# Reading an antibody interface, one swap at a time

An arginine projects from a loop of the target, where two tyrosines and a glutamate of an antibody's light chain gather around it. The target is a ribosomal protein eL8/eL30/eS12/Gadd45 domain-containing protein from Thermotogota, and the binder is an antibody Fv.

Target sequence: MNEKKILSYLGFARKANRIVFGKEMIRSYLRENRRKKVLIVASDTSDSIKLDWRKRCQSHGAFYVELEHTNKLNLARAVGLNNISAIGITDEGLAAEIIKLVRPGGEDNAKDQSV

Starting design: VH: EVQLVESGGGLVQPGGSLRLSCAASGFKFYLSKMNWVRQAPGKGLEWVGEIDPLSDPTTTHYAESVKGRFTISRDDSKNSLYLQMNSLKTEDTAVYYCARFLHNIFTVGKKDGNKDPWGQGTTVTVSS VL: DIVMTQTPLSLSVTPGQPASISCKSSQSLVNEYGNTHLNWVLQKPGQSPQRLIYEAEYRDSGVPDRFSGSGSGTDFTLKISRVEAEDVGVYYCMQGRELPTFGQGTKLEIK

Structure prediction before any mutation:
Amino acid sequence: MNEKKILSYLGFARKANRIVFGKEMIRSYLRENRRKKVLIVASDTSDSIKLDWRKRCQSHGAFYVELEHTNKLNLARAVGLNNISAIGITDEGLAAEIIKLVRPGGEDNAKDQSV
Amino acid sequence: EVQLVESGGGLVQPGGSLRLSCAASGFKFYLSKMNWVRQAPGKGLEWVGEIDPLSDPTTTHYAESVKGRFTISRDDSKNSLYLQMNSLKTEDTAVYYCARFLHNIFTVGKKDGNKDPWGQGTTVTVSS
Amino acid sequence: DIVMTQTPLSLSVTPGQPASISCKSSQSLVNEYGNTHLNWVLQKPGQSPQRLIYEAEYRDSGVPDRFSGSGSGTDFTLKISRVEAEDVGVYYCMQGRELPTFGQGTKLEIK
């Protein structure tokens, strides 16, 4: 259910030209010294690739968001692309909204809603 | 449901050895950094060590008070975390907890999988 | 190592009254990306510890909104707006900026 909202935000970010995709572009994005880096990973991405992205997110202070019910096909469709297993978000506002949706207690934290 | 269950505690003499186990369920254990934390009788929490599968290679770190005597290991096929305690001292007497401390890693739709669970603890008593 | 100092070490509070616990770190808990590595953990009598607040200000799932965390850098505060009987226990701040360390704990009791 939160995944439909995330996909909607990704669609909006795509239209605003505020997404990053592709292995090397995502790696570069993760190395940037910016706040609220978020990587969205499709549910059927291989465990070895998921582990690699988690390691990189941890190393660079990025939020790693693993989708449960949205596979690569549906993730790519949500942004009007092909062959997408992971998407980075360069818009801080949209990234913040996604983080609010996925954090433990996100809807229960009044402070999160004001940010 | 995310769950951690410790076992293997008991009474042991100073200089002895003991191996603790922590059985994990309800999350992707092989992707998770795991910790041991202890609490001496009537005292506060003390971090013991960690094992980080997200480092390359997988790394362990220990509190100075246990370094060289304790070894953390894991068996991902059994979703199990271990603490081998050697050269035990009376000051090692404590309840030992396993715990997962996650930051910045979320799975959508499984909010319980995003928690920092602690086990119920297992008691180690080191005395003559 | 990052030293975590809690004050007070003990609180006795009448039900319905507010409570405030301070935690100070010997180094900043904010990383270069703006993440604050400060958690509050509650251990109720006879129970194992449970996370209450993460990243200084966010309540974990199921934590009542009378609990709030605040602070930045090295100075952090946990507040309970109206203490209830079930809030008794020992509260710890914990840092994850480096290898984890805990404050000494603050025991909350009801008068």

All structures, and every verdict on whether binding rises, falls or holds, are computed rather than measured. Numbering runs sequentially along each chain. Each variant makes one swap in the incumbent, the best design so far, and that swap is carried forward only if the variant takes its place.

## Heavy-chain p.Asn104Gly

Asn104, in CDR-H3, rests against target Phe63 and shares a backbone hydrogen bond with target Tyr64. Does glycine leave binding unchanged?

Result: Yes, predicted binding is about the same, and the incumbent stays. The Phe63 contact goes but the backbone bond survives, suggesting that this side chain adds little.

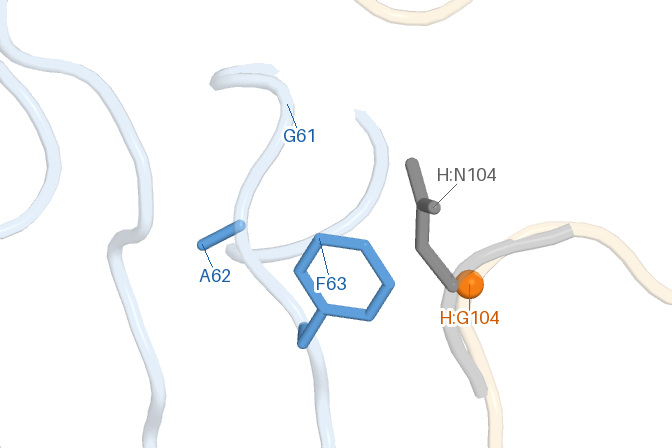
Heavy-chain p.Asn104Gly beside target Gly61, Ala62 and Phe63, with the old side chain gray, the new one orange and target residues blue. These views use one predicted model apiece and draw its polar contacts as dashes; the description keeps to bonds found in a majority of the models.

## Heavy-chain p.Tyr30Met

Tyr30, in CDR-H1, lies against target Asp47 and hydrogen-bonds to it. Say we put methionine here: gain, loss, or no real change in binding?

Result: A predicted gain, making this the incumbent. Methionine keeps the contact without the hydrogen bond, and heavy-chain Leu31 now reaches target Lys50. A flexible, uncharged side chain may settle more easily against this helix.

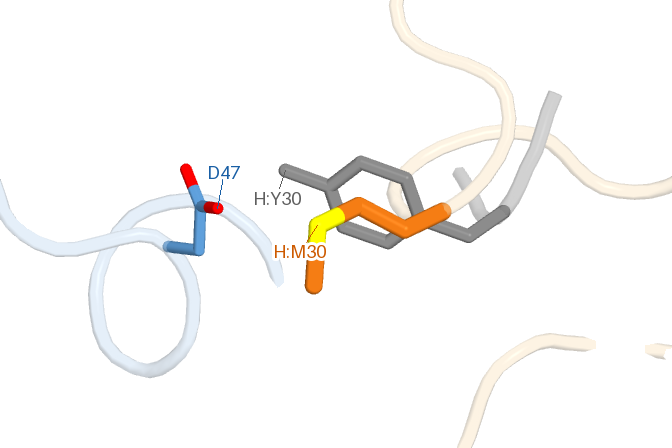
Heavy-chain p.Tyr30Met beside target Asp47.

## Light-chain p.Asp60Tyr

Asp60, in CDR-L2, only grazes target Pro104 and Gly105. True or false: compared with the incumbent, tyrosine changes binding very little.

Result: False; predicted binding deteriorates sharply. The variant cannot be placed reliably on the target, so its contacts are unknown. The ring may be too bulky here.

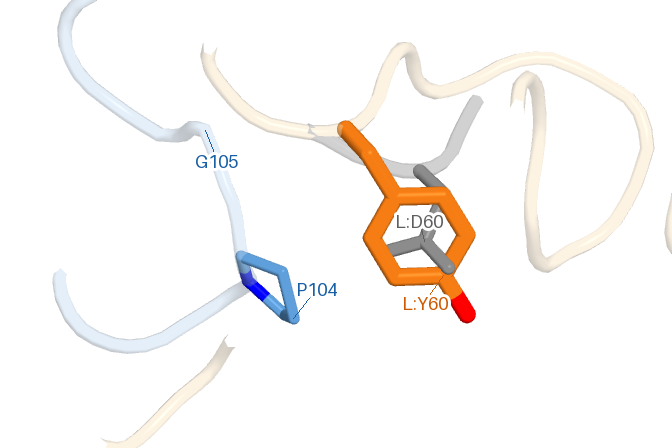
Light-chain p.Asp60Tyr with target Pro104 and Gly105.

## Heavy-chain p.Lys110Gln

Lys110, in CDR-H3, leans on target Glu68. Does glutamine leave binding unchanged?

Result: Yes, essentially unchanged in the prediction, so lysine stays. Glutamine keeps the contact and adds a hydrogen bond from its backbone to Glu68. A positive charge seems dispensable here.

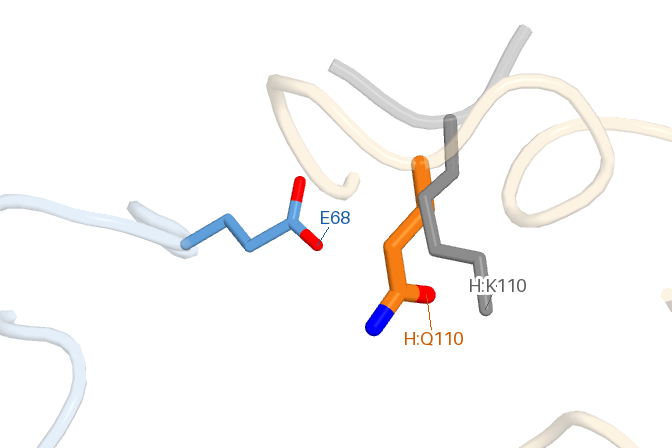
Heavy-chain p.Lys110Gln beside target Glu68.

## Light-chain p.Glu55Lys

Glu55, in CDR-L2, forms a salt bridge with target Arg103. Say we substitute lysine: gain, loss, or no real change?

Result: A large predicted loss. No dependable bound structure emerges, but repulsion between lysine and Arg103 is a plausible cause.

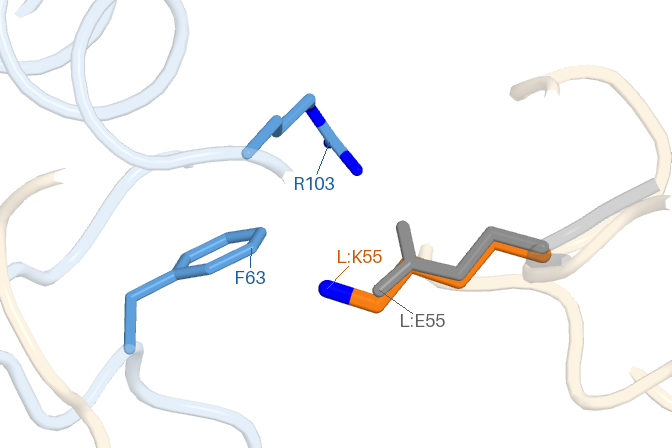
Light-chain p.Glu55Lys, laid onto the incumbent's pose, with target Phe63 and Arg103.

## Heavy-chain p.Thr107Ile

Thr107, in CDR-H3, just brushes target Glu66. True or false: isoleucine makes little difference to binding.

Result: False; predicted binding improves greatly, and this variant becomes the incumbent. Isoleucine presses against Glu66. Next door, heavy-chain Phe106 reaches target Val65, and heavy-chain Val108 gains a backbone bond with target Glu68, though the light chain loses hydrogen bonds to target His60 and Gly61. Isoleucine keeps threonine's strand-friendly branching and adds nonpolar surface, which probably helps the loop lie along the target's strand.

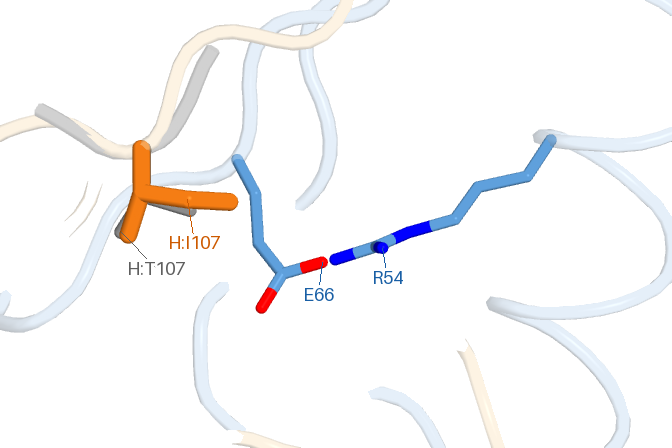
Heavy-chain p.Thr107Ile with target Arg54 and Glu66.

## Light-chain p.Glu32Lys

Glu32, in CDR-L1, has no lasting contact with the target. Does lysine leave binding unchanged?

Result: No, predicted binding falls steeply. Lysine finds no steady partner either, so contacts do not explain the drop. Longer-range charge effects are one possibility.

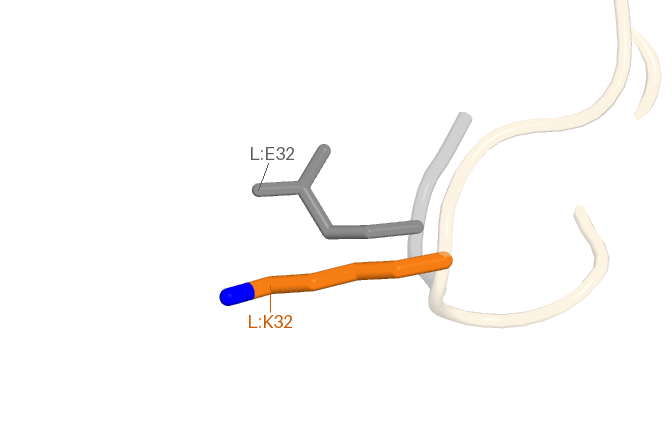
Light-chain p.Glu32Lys, with no target residue near enough to draw.

## Heavy-chain p.Leu31Ser

Leu31, in CDR-H1, nestles among target Lys50, Leu51 and Arg54, its backbone hydrogen-bonded to the arginine. Say we shrink it to serine: gain, loss, or no real change?

Result: A large predicted loss. Serine keeps the backbone bond and adds another hydrogen bond to Arg54, but gives up the packing. Lysine and arginine have long hydrocarbon stems, so this charged-looking patch probably rewards nonpolar cover.

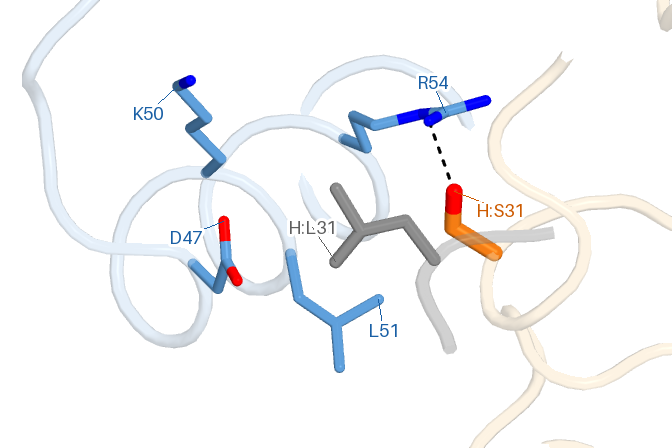
Heavy-chain p.Leu31Ser with target Asp47, Lys50, Leu51 and Arg54.

## Light-chain p.Tyr58Asn

Tyr58, in CDR-L2, lies against target Arg103. True or false: asparagine changes binding very little.

Result: False; modelled binding is far weaker. Asparagine hardly reaches the arginine, and some contacts elsewhere lapse. An aromatic face suits arginine's flat, charged tip, and a short amide is probably a poor substitute.

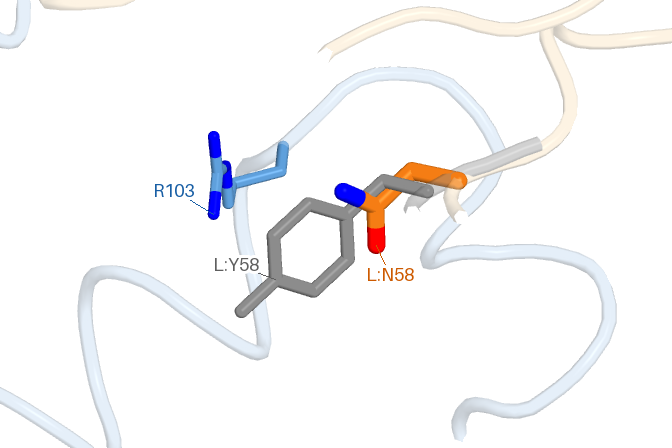
Light-chain p.Tyr58Asn beside target Arg103.

## Heavy-chain p.Ser32Asn

Ser32, in CDR-H1, has no consistent partner on the target. Does asparagine leave binding unchanged?

Result: No, predicted binding goes up, and this variant becomes the incumbent. Asparagine skims target Arg54. Its extra reach may help, though so faint a contact hardly explains the gain.

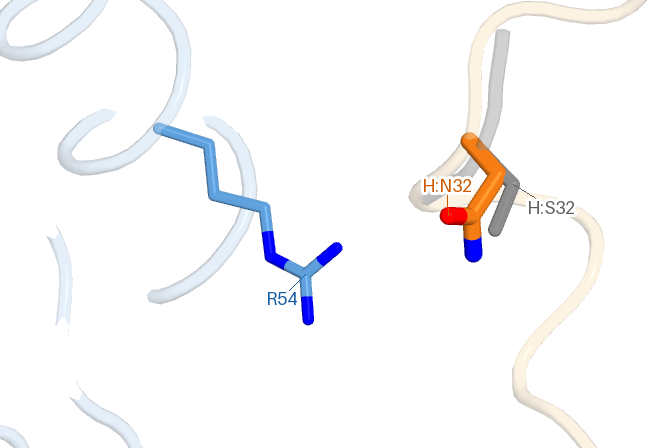
Heavy-chain p.Ser32Asn beside target Arg54.

## Light-chain p.Asn35Asp

Asn35, in CDR-L1, lightly touches target Gly61 and Phe63. Say we introduce aspartate: gain, loss, or no real change?

Result: No real change is predicted, and the incumbent stays. Aspartate grazes only Phe63. The salt bridge between light-chain Glu55 and target Arg103 also disappears, hinting that lysine at position 55 did more harm than merely removing that bridge.

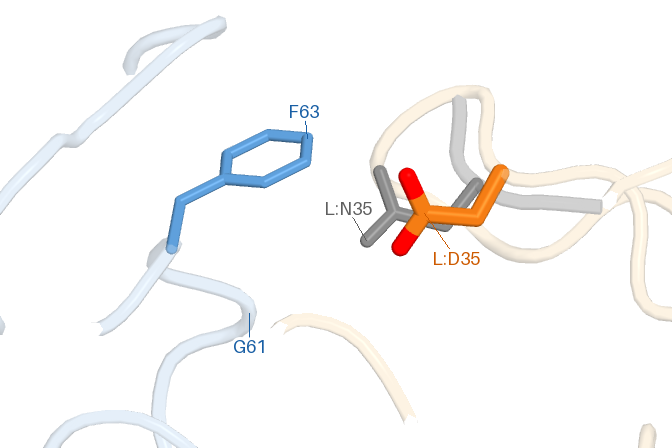
Light-chain p.Asn35Asp with target Gly61 and Phe63.

## Heavy-chain p.Met30Asp

Met30, carried forward from an earlier variant, rests on target Asp47. True or false: aspartate here changes binding very little.

Result: False; predicted binding deteriorates badly. Two negative charges now sit close together and probably repel, a problem neither tyrosine nor methionine poses. Heavy-chain Asp52 and Leu54 also lose hold of target Gln58.

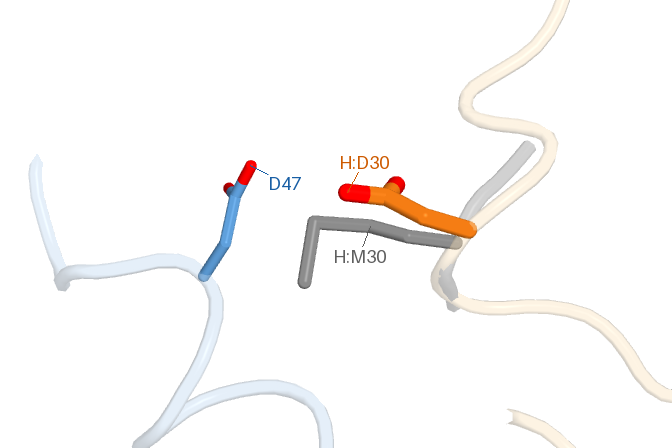
Heavy-chain p.Met30Asp beside target Asp47.

## Heavy-chain p.Lys28Tyr

In the incumbent, Lys28 of CDR-H1 lies against target Asp47 and forms a salt bridge with it. Does tyrosine leave binding unchanged?

Result: No, computed binding drops a long way. Tyrosine leaves Asp47 and makes only glancing contact with target Lys50 and Glu66. Losing the charge pair is a likely cause, though contacts in the other heavy-chain loops go too.

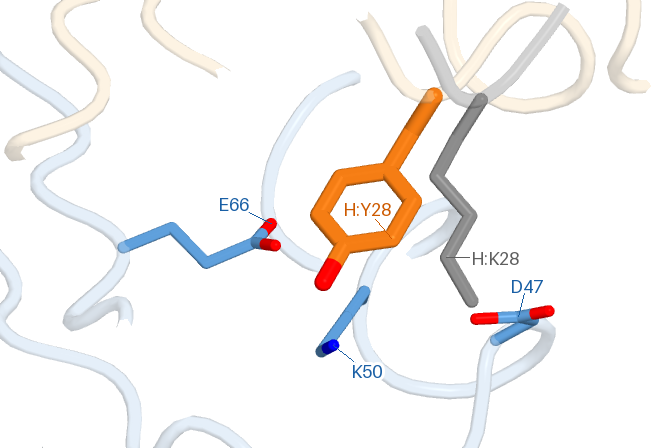
Heavy-chain p.Lys28Tyr with target Asp47, Lys50 and Glu66.

## Heavy-chain p.Asn114Met

Asn114, in CDR-H3, sits against target Pro104. Say we swap in methionine: gain, loss, or no real change?

Result: A large predicted loss. Although longer, methionine scarcely meets the proline. The compact asparagine may fit better or support the loop's shape, but the contacts leave the size of the drop unexplained.

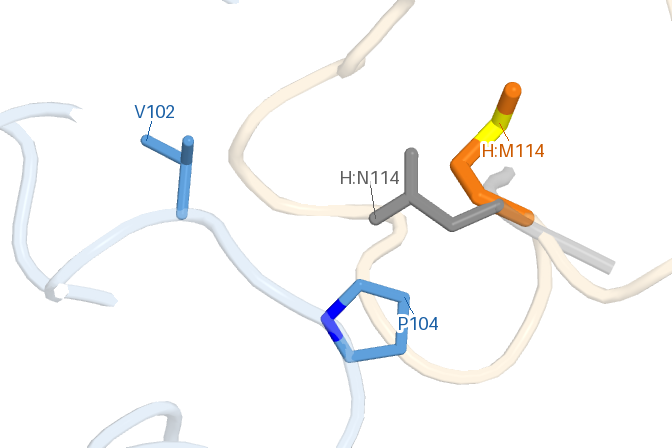
Heavy-chain p.Asn114Met with target Val102 and Pro104.

## Heavy-chain p.Leu54Ile

Leu54, in CDR-H2, touches target Arg54, Lys55 and Gln58. True or false: isoleucine changes binding very little.

Result: True, as modelled, so leucine stays. Isoleucine gives up those contacts and merely brushes target Leu51. Heavy-chain Pro53 now settles against that same leucine, which may compensate.

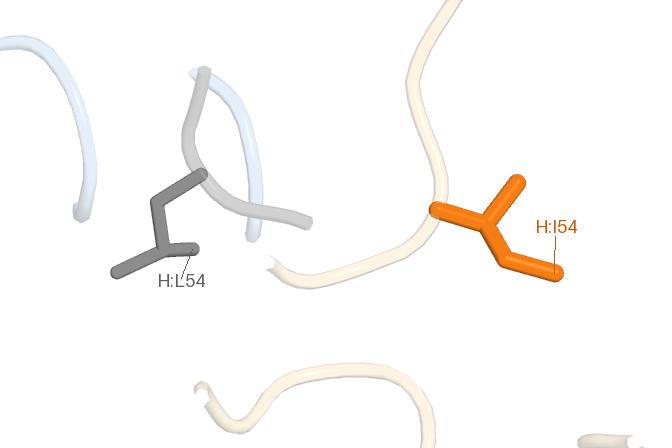
Heavy-chain p.Leu54Ile, with the old binder laid onto the new pose and no target residue near enough to draw.

## Light-chain p.Tyr33His

Tyr33, in CDR-L1, covers target His60 and Gly61, while its backbone hydrogen-bonds to target Arg35. Does histidine leave binding unchanged?

Result: Yes, predicted binding is much the same, and the incumbent stays. Histidine covers the same residues and trades the Arg35 bond for one to the backbone of His60. Either ring seems adequate.

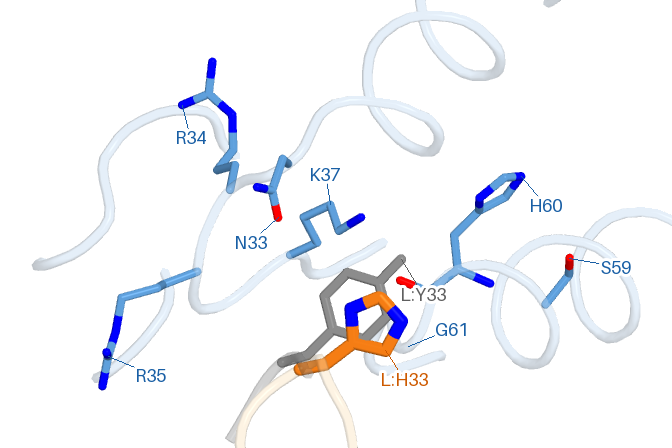
Light-chain p.Tyr33His with target residues including Arg35, His60 and Gly61.

## Heavy-chain p.Lys33Asp

Lys33, in CDR-H1, makes no persistent contact with the target. Say we reverse its charge with aspartate: gain, loss, or no real change?

Result: A large predicted loss. Aspartate has no steady target partner either, but heavy-chain Asp52 loses its hydrogen bond to target Gln58, and heavy-chain Leu54 parts from target Arg54 and Gln58. The lysine may act indirectly by positioning CDR-H2.

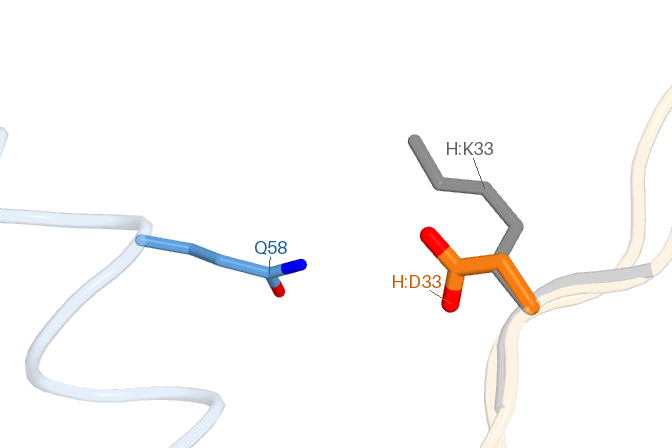
Heavy-chain p.Lys33Asp with target Gln58.

## The design with heavy-chain p.Tyr30Met, p.Ser32Asn and p.Thr107Ile

The top-ranked variant carries these three swaps and the starting light chain. It is predicted to bind far better than the starting design, and its interface is modelled with confidence.

Final sequences: VH: EVQLVESGGGLVQPGGSLRLSCAASGFKFMLNKMNWVRQAPGKGLEWVGEIDPLSDPTTTHYAESVKGRFTISRDDSKNSLYLQMNSLKTEDTAVYYCARFLHNIFIVGKKDGNKDPWGQGTTVTVSS VL: DIVMTQTPLSLSVTPGQPASISCKSSQSLVNEYGNTHLNWVLQKPGQSPQRLIYEAEYRDSGVPDRFSGSGSGTDFTLKISRVEAEDVGVYYCMQGRELPTFGQGTKLEIK

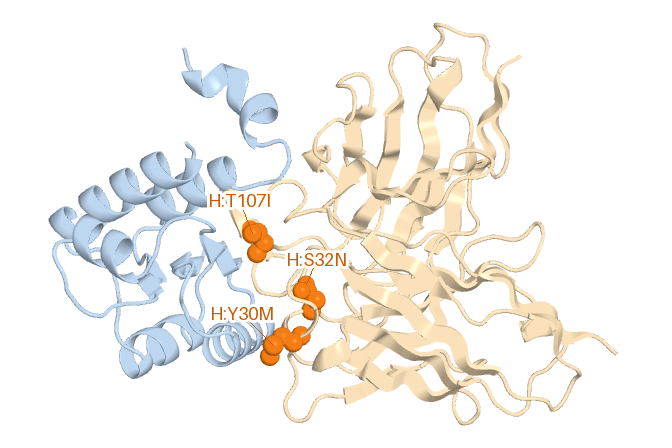
The whole final complex, with the target pale blue, the binder pale orange and side chains that differ from the start as orange spheres.

## What this target wants from a binder

Along the target's strand, the predictions favor a CDR-H3 that pairs backbone to backbone with Tyr64, Glu66 and nearby Glu68. Heavy-chain Ile105, Phe106, Ile107 and Val108 supply nonpolar cover, although only position 107 is varied here.

At the target helix bearing Asp47, they favor a positive charge at heavy-chain 28, an uncharged, flexible methionine at 30, a hydrophobic leucine at 31 and asparagine over serine at 32. Around target Arg103 and Pro104, they favor an aromatic ring at light-chain 58, glutamate over lysine at light-chain 55 and a compact asparagine at heavy-chain 114.

Heavy-chain 54, 104 and 110 and light-chain 33 and 35 each tolerate the one alternative tried. The predictions argue against like charges beside target Asp47 or Arg103, a bulky ring at light-chain 60, and charge reversals at light-chain 32 or heavy-chain 33, even though neither of those last two steadily touches the target.